# Designing a minibinder for a Burkholderia papain-like cysteine peptidase

The target was a papain-like cysteine peptidase from Burkholderia, possibly a single domain of it.

Target sequence: MYDHYISLGINCEAGFQFRRALGRDRSSFFNWNVTPPDALEKLLECDFADIGLPENLRFEGNGTLVRDVLYDYHFHWLGERLDSVNDGASDEFRSNRSRLDHLVEKFRTTLRAGSRIAFFYTCNGGDVLDRLPRIEALLDGKHGAKEFTLVALLSAEHAAQARTFESPRLVCRTVKRFAPWSDATDGHVSSWDALFREFPHASPMTLAGY

Starting binder: MSESIQEIVEKIANGELSDKQIEKILKKAKKSGDIQELVKAMKEKSRQSNGESDGAMFFVYFRAAKIISEQ

Co-folded model of the target and the binder:
């Protein structure tokens, strides 16, 4: 039984599946963002240092995503776009800053609490394969997670390749299909329900944590 | 339905409504012309919750966009 489900990326799919299965909102730092494998590793290595500094933010396209160029990390900016990337004094920036800081601290506190955690990373590309053992090690050594399983959700092709990296705390699984990038809410429900039966949550109705 | 946008937002954020129930509400809001107001209110709820209601907000955002694009 796991006390928390935590998504590490790559996108929002896992977060929506957690919300559906647990029947409540469970925000974590990574749930609603785009976290490429390089960004995940670097954020964990640096313990989120300097994430979201105004000088590192770039507004891309017409959507809500902003890119932190230090990490190549994409998160949603809630509100109107800044006129410049250095407008760190606006109420809108301070609100988004406060949201990032809260979710970082929630991540840190949750990992160090000695709880049993199921981490999920969904990636239909191969970029994560060589990084999985390092990510597992960082969750323990840098962030203090002691009892956990890292579930890498990969395409069937990449799951076969990733079996050489499996360990007691690092397992590879696949889903029948991944949600499309255009709609992360449209995941394959029966595949996810099978994962949740294999890695079951202990208290699905709690409001605290994940 | 006489429920205010704010009452609906609170129910969604508190996990009181299933995904199917939320989708039904969004389809009704499209017909009544309130769908953008509902999305805006969910964004404000997420901001006020310091990110804890982000899941509810993004679910509404993505499903509203899909519903709008269908007609």
């Amino acid at each position: 039984m796991y006390d928390h489900y935590i998504s590490l990326g790559i996108n929002c799919e896992a977060g929506f599946q957690f919300r559906r299965a647990l029947g409540r909102d469970r925000s974590s730092f990574f749930n609603w963002n785009v976290t490429p494998p390089d960004a995940l590793e670097k954020l964990l290595e640096c313990d989120f240092a300097d994430i979201g500094l105004p000088e590192n933010l770039r507004f891309e396209g017409n959507g809500t995503l902003v890119r932190d160029v230090l990490y190549d990390y994409h998160f949603h900016w809630l509100g109107e776009r800044l006129d410049s990337v250095n407008d760190g004094a606006s109420d809108e920036f301070r609100s988004n800053r406060s949201r990032l800081d809260h979710l970082v601290e929630k991540f840190r506190t949750t990992l160090r609490a000695g709880s049993r955690i199921a981490f999920f990373y969904t990636c239909n590309g191969g970029d994560v394969l060589d990084r999985l053992p390092r990510i597992e090690a960082l969750l323990d050594g840098k962030h203090g997670a002691k009892e956990f399983t890292l579930v890498a959700l990969l395409s069937a092709e990449h799951a076969a390749q990733a079996r050489t990296f499996e360990s007691p705390r690092l397992v590879c699984r696949t889903v029948k299909r991944f949600a499309p990038w255009s709609d992360a809410t449209d995941g394959h429900v029966s595949s996810w329900d099978a994962l949740f039966r294999e890695f079951p949550h202990a208290s699905p109705m709690t409001l605290a944590g994940y | 339905m006489s429920e205010s946008i704010q009452e609906i937002v609170e129910k969604i954020a508190n996990g009181e409504l299933s995904d199917k129930q939320i989708e039904k509400i969004l389809k009704k809001a499209k017909k009544s012309g309130d769908i953008q107001e509902l999305v805006k209110a969910m964004k404000e709820k997420s901001r006020q919750s310091n990110g804890e209601s982000d899941g509810a907000m993004f679910f509404v955002y993505f499903r509203a966009a899909k519903i709008i694009s269908e007609q």

Nothing was measured in a laboratory: every structure was predicted, and each effect was judged from the computed interface.

## Helix 4 and the loop before it

The first variant, N50Y with G55L, came out far behind the starting design in the prediction. The binder's loop residue N50 had hydrogen-bonded to target S98 and the backbone of target R99, and tyrosine lost both bonds. In helix 4, G55 had only grazed the target, whereas leucine pressed against target G15, F16 and N31. Lost hydrogen bonds, crowding or both may have been responsible.

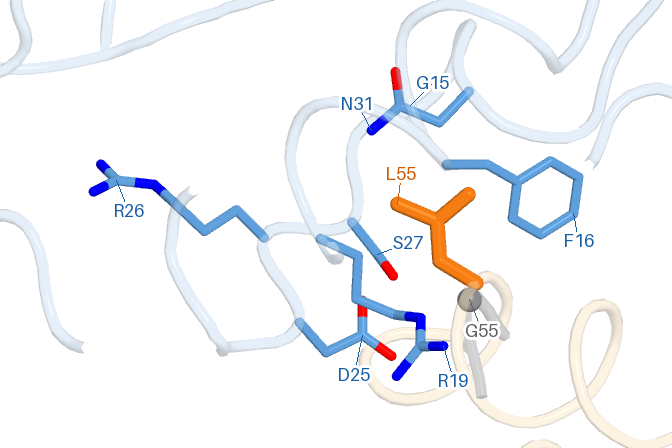
G55L near target G15, F16 and N31, with the old residue in gray, the new side chain in orange and target residues in blue. Each close-up shows one of several predicted models, with close polar atoms joined by dashes; some don't hold up in repeat predictions, and the text doesn't count them.

S46A with F58L was computed to be favorable, and the pair was carried forward. Position 46, in helix 3, skimmed target L78 before and after. At 58, in helix 4, leucine reached the same target residues as phenylalanine had: F16, W32 and H76. This aromatic patch may have accommodated a smaller side chain more easily, although the unchanged contacts did not explain the gain.

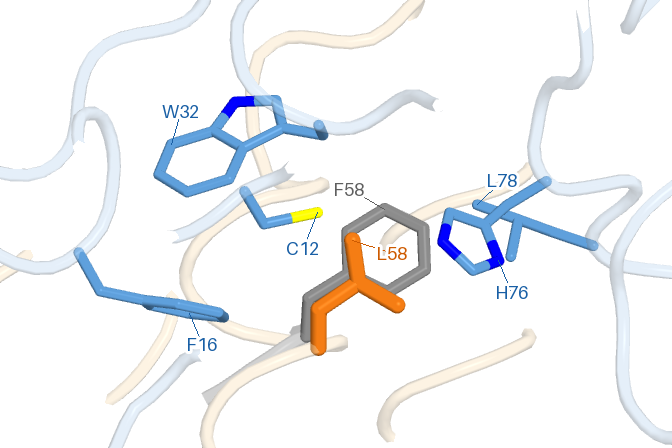
F58L beside target F16, W32 and H76.

Combining G51L with R63Y put the next variant far behind the best design so far in the prediction. The leucine kept the loop's backbone hydrogen bond to target S27 and leaned on target R99 and H102, but neighboring N50 lost its contacts, suggesting that the added bulk displaced it. In helix 4, R63 had hydrogen-bonded to target T185, while tyrosine found no lasting partner.

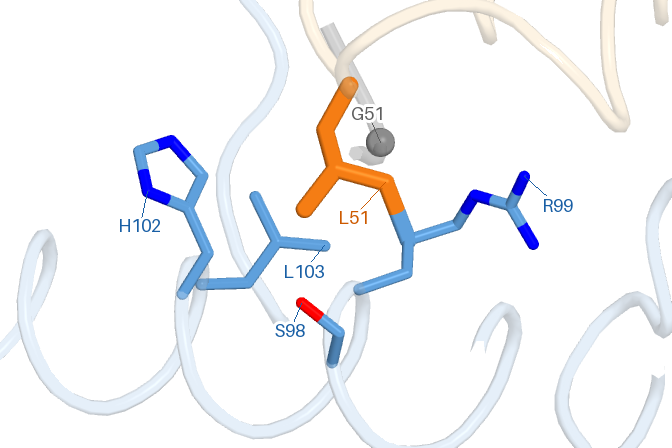
G51L near target S98, R99 and H102.

G55E with F62A was computed to be strongly unfavorable. Glutamate hydrogen-bonded to target S27 and lay against target R19, D25 and W32, while binder A56 lost its backbone bond to D25. Further along helix 4, alanine gave up most of the contact that F62 had made with target F16, D183 and T185. The pair probably crowded one spot and underfilled another.

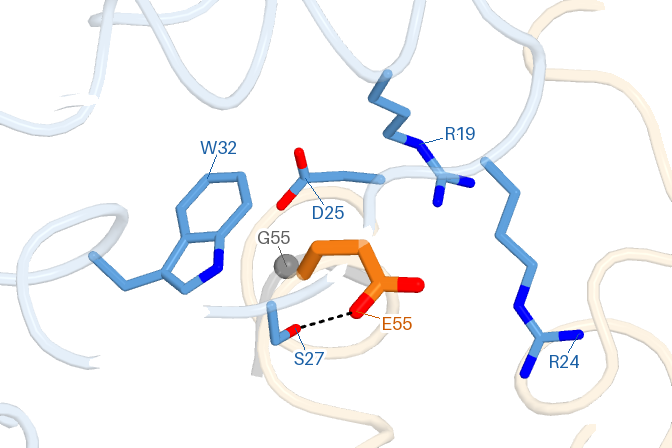
G55E among target R19, D25, S27 and W32.

## Side chains along helices 3 and 4

The prediction was essentially unchanged by K43L with D54Q, and neither was kept. Leucine at 43, in helix 3, settled against target L78, where lysine had merely brushed target T64. Glutamine at 54, in helix 4, stayed against target W32 and replaced the salt bridge to target R99 with a hydrogen bond. Either that charge was dispensable or the two mutations offset each other.

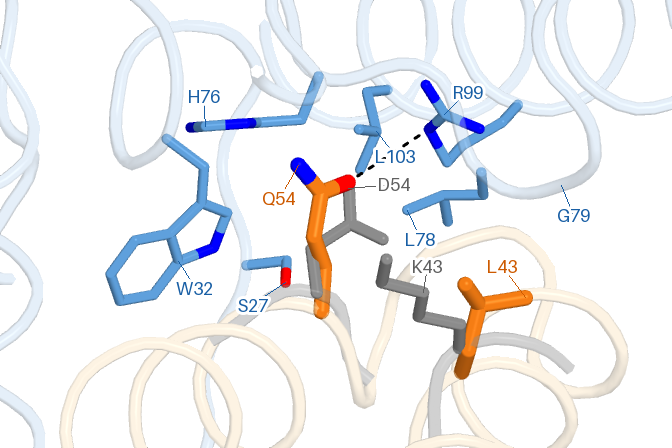
D54Q and K43L, with target W32, L78 and R99.

A variant carrying E52D, L58V and F59I, all in helix 4, came out behind in the prediction. Aspartate preserved the hydrogen bond to target H102 and the salt bridge to target K106, but no longer rested against H102. Valine lost target W32, and isoleucine lost target T185. The salt bridge between binder D19 and target R19 also disappeared. Both new nonpolar residues branch close to the backbone, which helices tolerate less well, so shape may have mattered alongside reach.

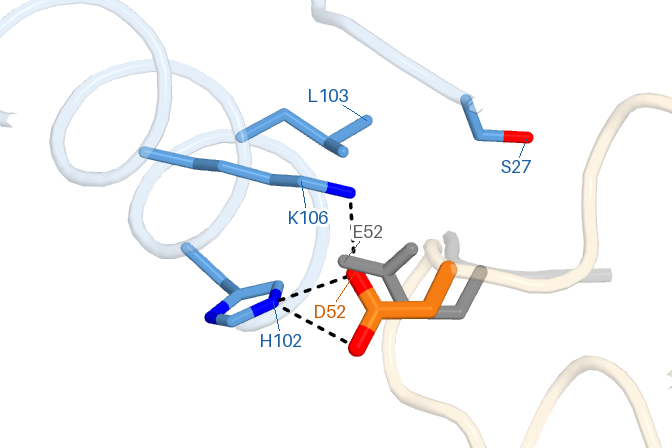
E52D near target S27, H102 and K106.

Together, R47Y, E52K and K66R were computed to be highly unfavorable. Tyrosine in helix 3 kept contact with target L78 and added target E92, and R66 in helix 4 formed a salt bridge with target D183. Lysine at 52, however, lost both target H102 and K106, and binder N50 lost its bond to target S98. Reversing the charge opposite a target lysine was the likeliest cause.

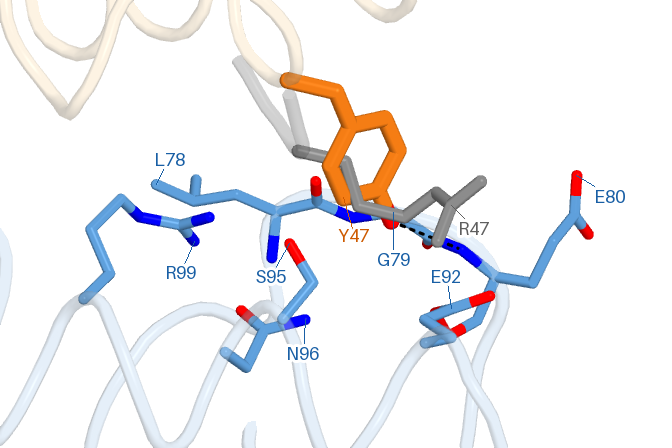
R47Y near target L78, E92 and S95.

R47K with F59M came out about level in the prediction and was not adopted. Lysine lay along target L78, as arginine had, and also reached target G79. Methionine retained the contacts of F59 with target F16 and T185, though not R19. A flexible nonpolar chain therefore seemed able to stand in for the ring.

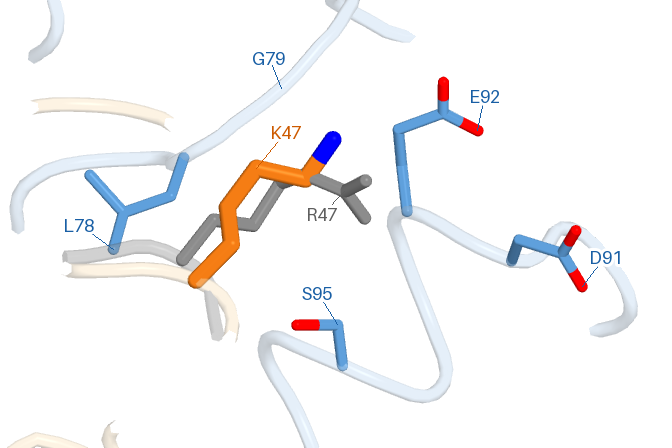
R47K beside target L78 and G79.

## The loop and the target-facing side of helix 4

The combination of G51Y, F59D and F62V fell far behind in the prediction. The binder could not be placed reliably, so its new contacts were unknown. Tyrosine added bulk to the loop, aspartate put a charge where F59 had met target F16, and valine shortened another partner of F16. Burying a charge is costly, but the three effects could not be separated.

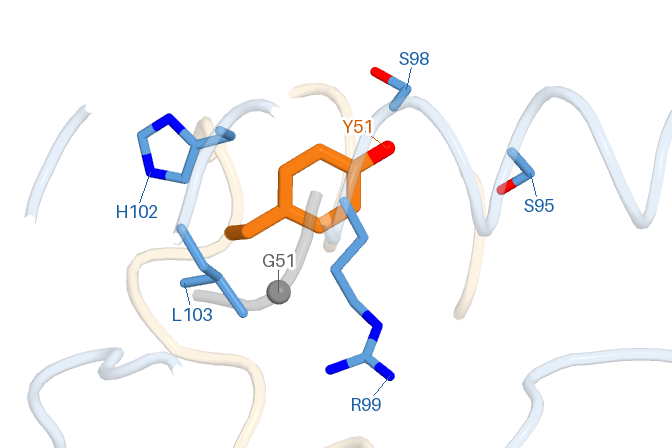
G51Y with target S98, R99 and H102.

K43R, M57F and F62V were computed to be favorable as a set, and this variant became the best design so far. Position 43 still made only slight contact with target T64. In helix 4, phenylalanine at 57 rested on target L78, which methionine had scarcely reached. Valine at 62 let go of target F16 but kept D183 and T185, and binder R63 and K66 both gained salt bridges to D183. The smaller residue may have let these charges approach while the new ring added nonpolar contact. Evidently V62 alone had not doomed the preceding variant.

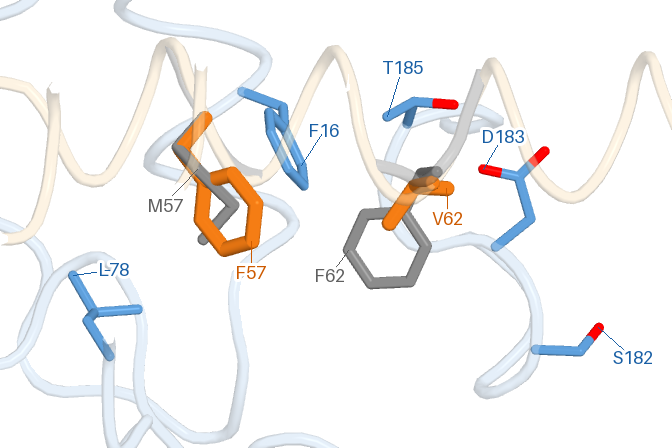
F62V and M57F, with target F16, L78, D183 and T185.

A strongly unfavorable result was computed for R47Y, E52Y and R63L. No dependable binding arrangement emerged. Each mutation removed a charged partner: binder R47 had paired with target E92, binder E52 with target K106, and binder R63 with target D183. Losing these salt bridges together plausibly left the binder poorly anchored.

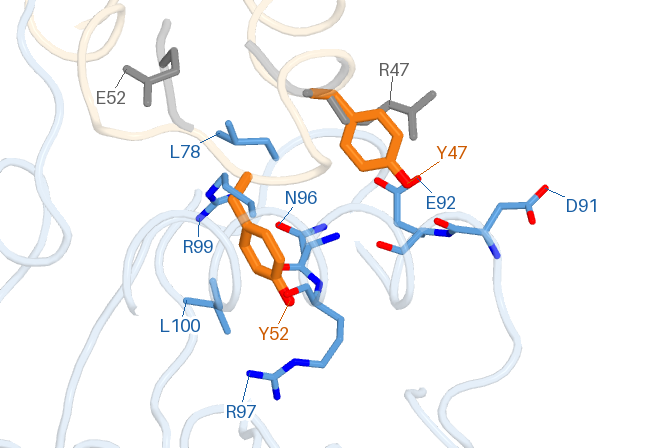
R47Y and E52Y laid onto the earlier design's pose, with target L78, E92 and R99.

G55S with the reversal V62F came out behind in the prediction. Serine hydrogen-bonded to target R19 and touched target W32, but the backbone bonds from binder positions 55 and 56 to target D25 were lost. Phenylalanine regained target F16, while binder R63 lost its salt bridge to target D183. This fitted the idea that a ring at 62 hindered R63, although serine could also have shifted the helix.

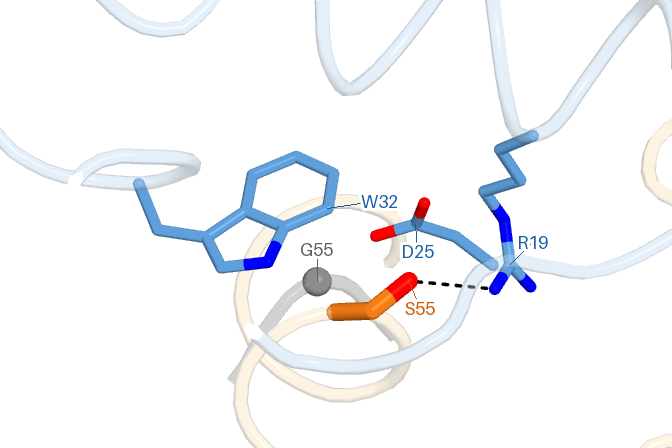
G55S near target R19, D25 and W32.

Two loop mutations, S18D and G51Q, were computed to be unfavorable. Binder S18 had been only a fringe neighbor of target L207, and aspartate made no persistent contact. Glutamine at 51 kept the backbone bond to target S27 and touched target H102, but binder N50 lost its hold on target S98, R99 and H102. Leucine at 51 had accompanied the same loss, suggesting that the difficulty lay in having a sizable side chain there, polar or not.

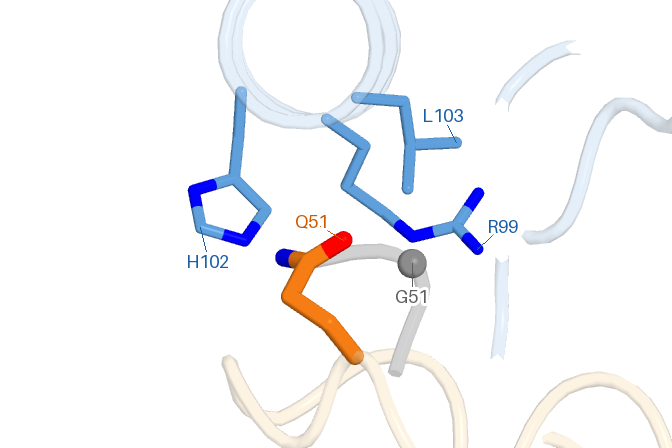
G51Q beside target R99 and H102.

## The aromatic patch and the rim

Q6K with L58A came out ahead in the prediction, and both were carried forward. Position 6, in helix 1, stayed clear of the target. Alanine at 58 lost target H76 but still met F16 and W32. Binder E52 gained a backbone bond to target S27, binder D54 closed on target R99, and binder V62 reached target F16, although the R47 salt bridge and the backbone bonds to target D25 were lost. Alanine, small and well suited to a helix, may have let helix 4 settle differently, but its effect was not isolated.

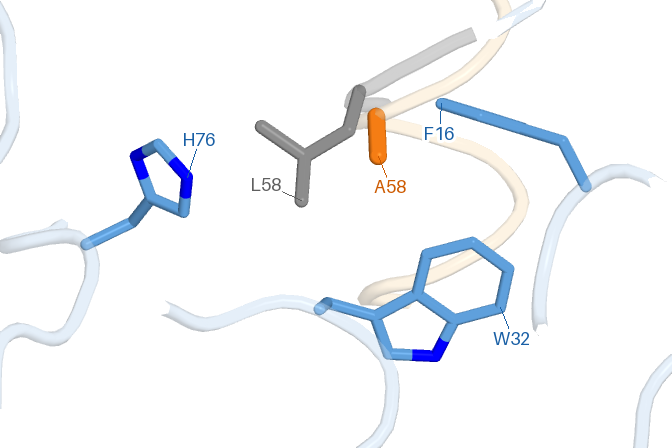
L58A beside target F16, W32 and H76.

G15K with A56E was computed to be roughly neutral and was set aside. The binder's loop position 15 had no stable contact either way. Glutamate at 56, in helix 4, formed a salt bridge with target R19 but also sat near target D25, so attraction and repulsion may have canceled.

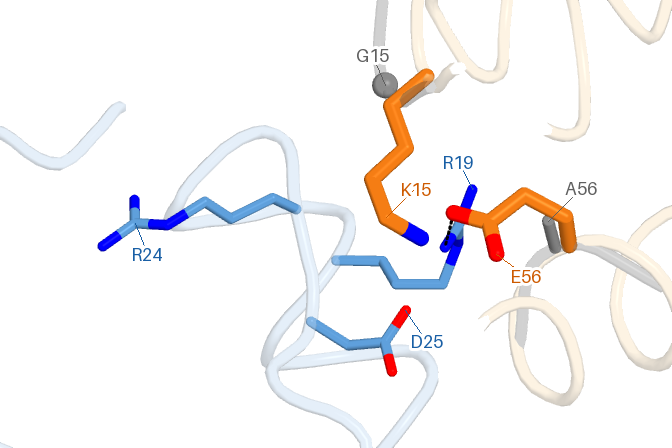
A56E and G15K, with target R19, R24 and D25.

Pairing G55L with V62A left the design behind in the prediction. Leucine pushed against target G15, F16, D25 and N31, where glycine had made only glancing contact. Alanine at 62 lost target F16 and D183 and hardly reached T185. As with G55E and F62A, new contacts at 55 did not rescue a variant with little side chain left at 62.

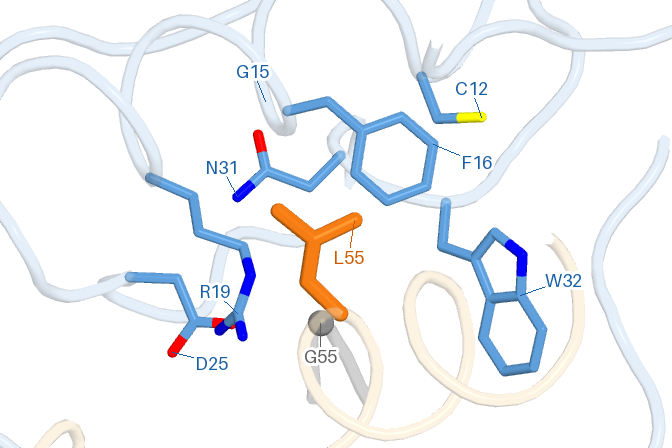
G55L among target G15, F16, D25 and N31.

The binder mutations G15L and A46V were computed to be unfavorable. Leucine brought the previously detached loop position against target R24 and D25, and valine made firmer contact with target L78 than alanine had. Meanwhile, binder F57 lost L78, binder D54 loosened against target R99, and binder E52 lost its backbone bond to target S27. Bulk at the rim may have disturbed more useful contacts in helix 4.

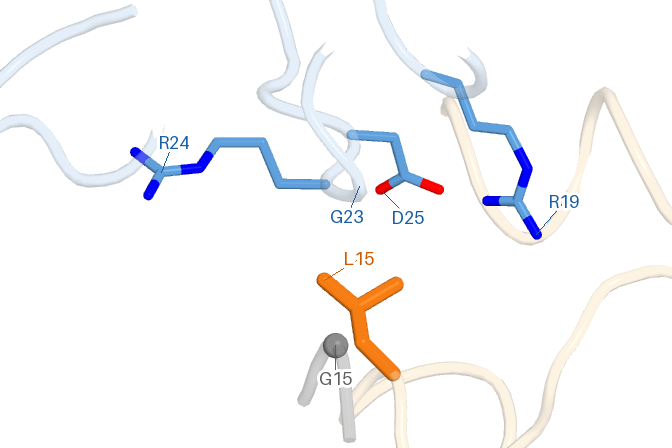
The binder's G15L near target R24 and D25.

## What the target wants from a binder

The best design overall carried Q6K, K43R, S46A, M57F, F58A and F62V. It came out far ahead of the starting design in the prediction, with a confidently modelled interface.

Final binder: MSESIKEIVEKIANGELSDKQIEKILKKAKKSGDIQELVKAMREKARQSNGESDGAFAFVYVRAAKIISEQ

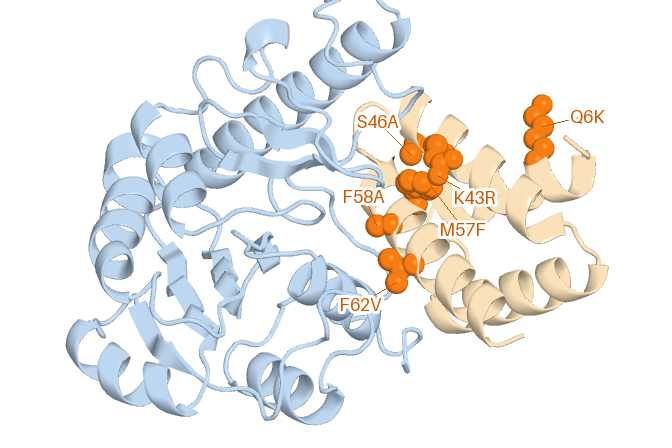
The whole final complex, with the target in pale blue, the binder in pale orange and side chains that differ from the start as orange spheres.

Because mutations always came in groups, the preferences at individual positions are inferences. The predictions favored a helix 4 with nonpolar side chains of carefully matched size: alanine at 58 against target F16 and W32, phenylalanine at 57 on target L78, phenylalanine or methionine at 59 against target F16 and T185, and valine at 62 beside target F16, D183 and T185.

Around that core, they favored matched polar partners. Binder N50 hydrogen-bonded to target S98 and R99, binder E52 met target H102 and K106, and binder R63 met target D183 and T185. Binder D19 and D54 paired with target R19 and R99, respectively, although glutamine appeared tolerable at 54. A long basic residue at 47 lay along target L78.

The predictions favored keeping glycine at 51 and 55, since every variant that replaced either fell behind. They also argued against a positive or aromatic residue at 52, a charge at 59, alanine at 62, the loss of R63, and extra bulk at 15 and 46 together. Added contacts often brought no computed benefit, especially when the existing hydrogen bonds and salt bridges were disturbed.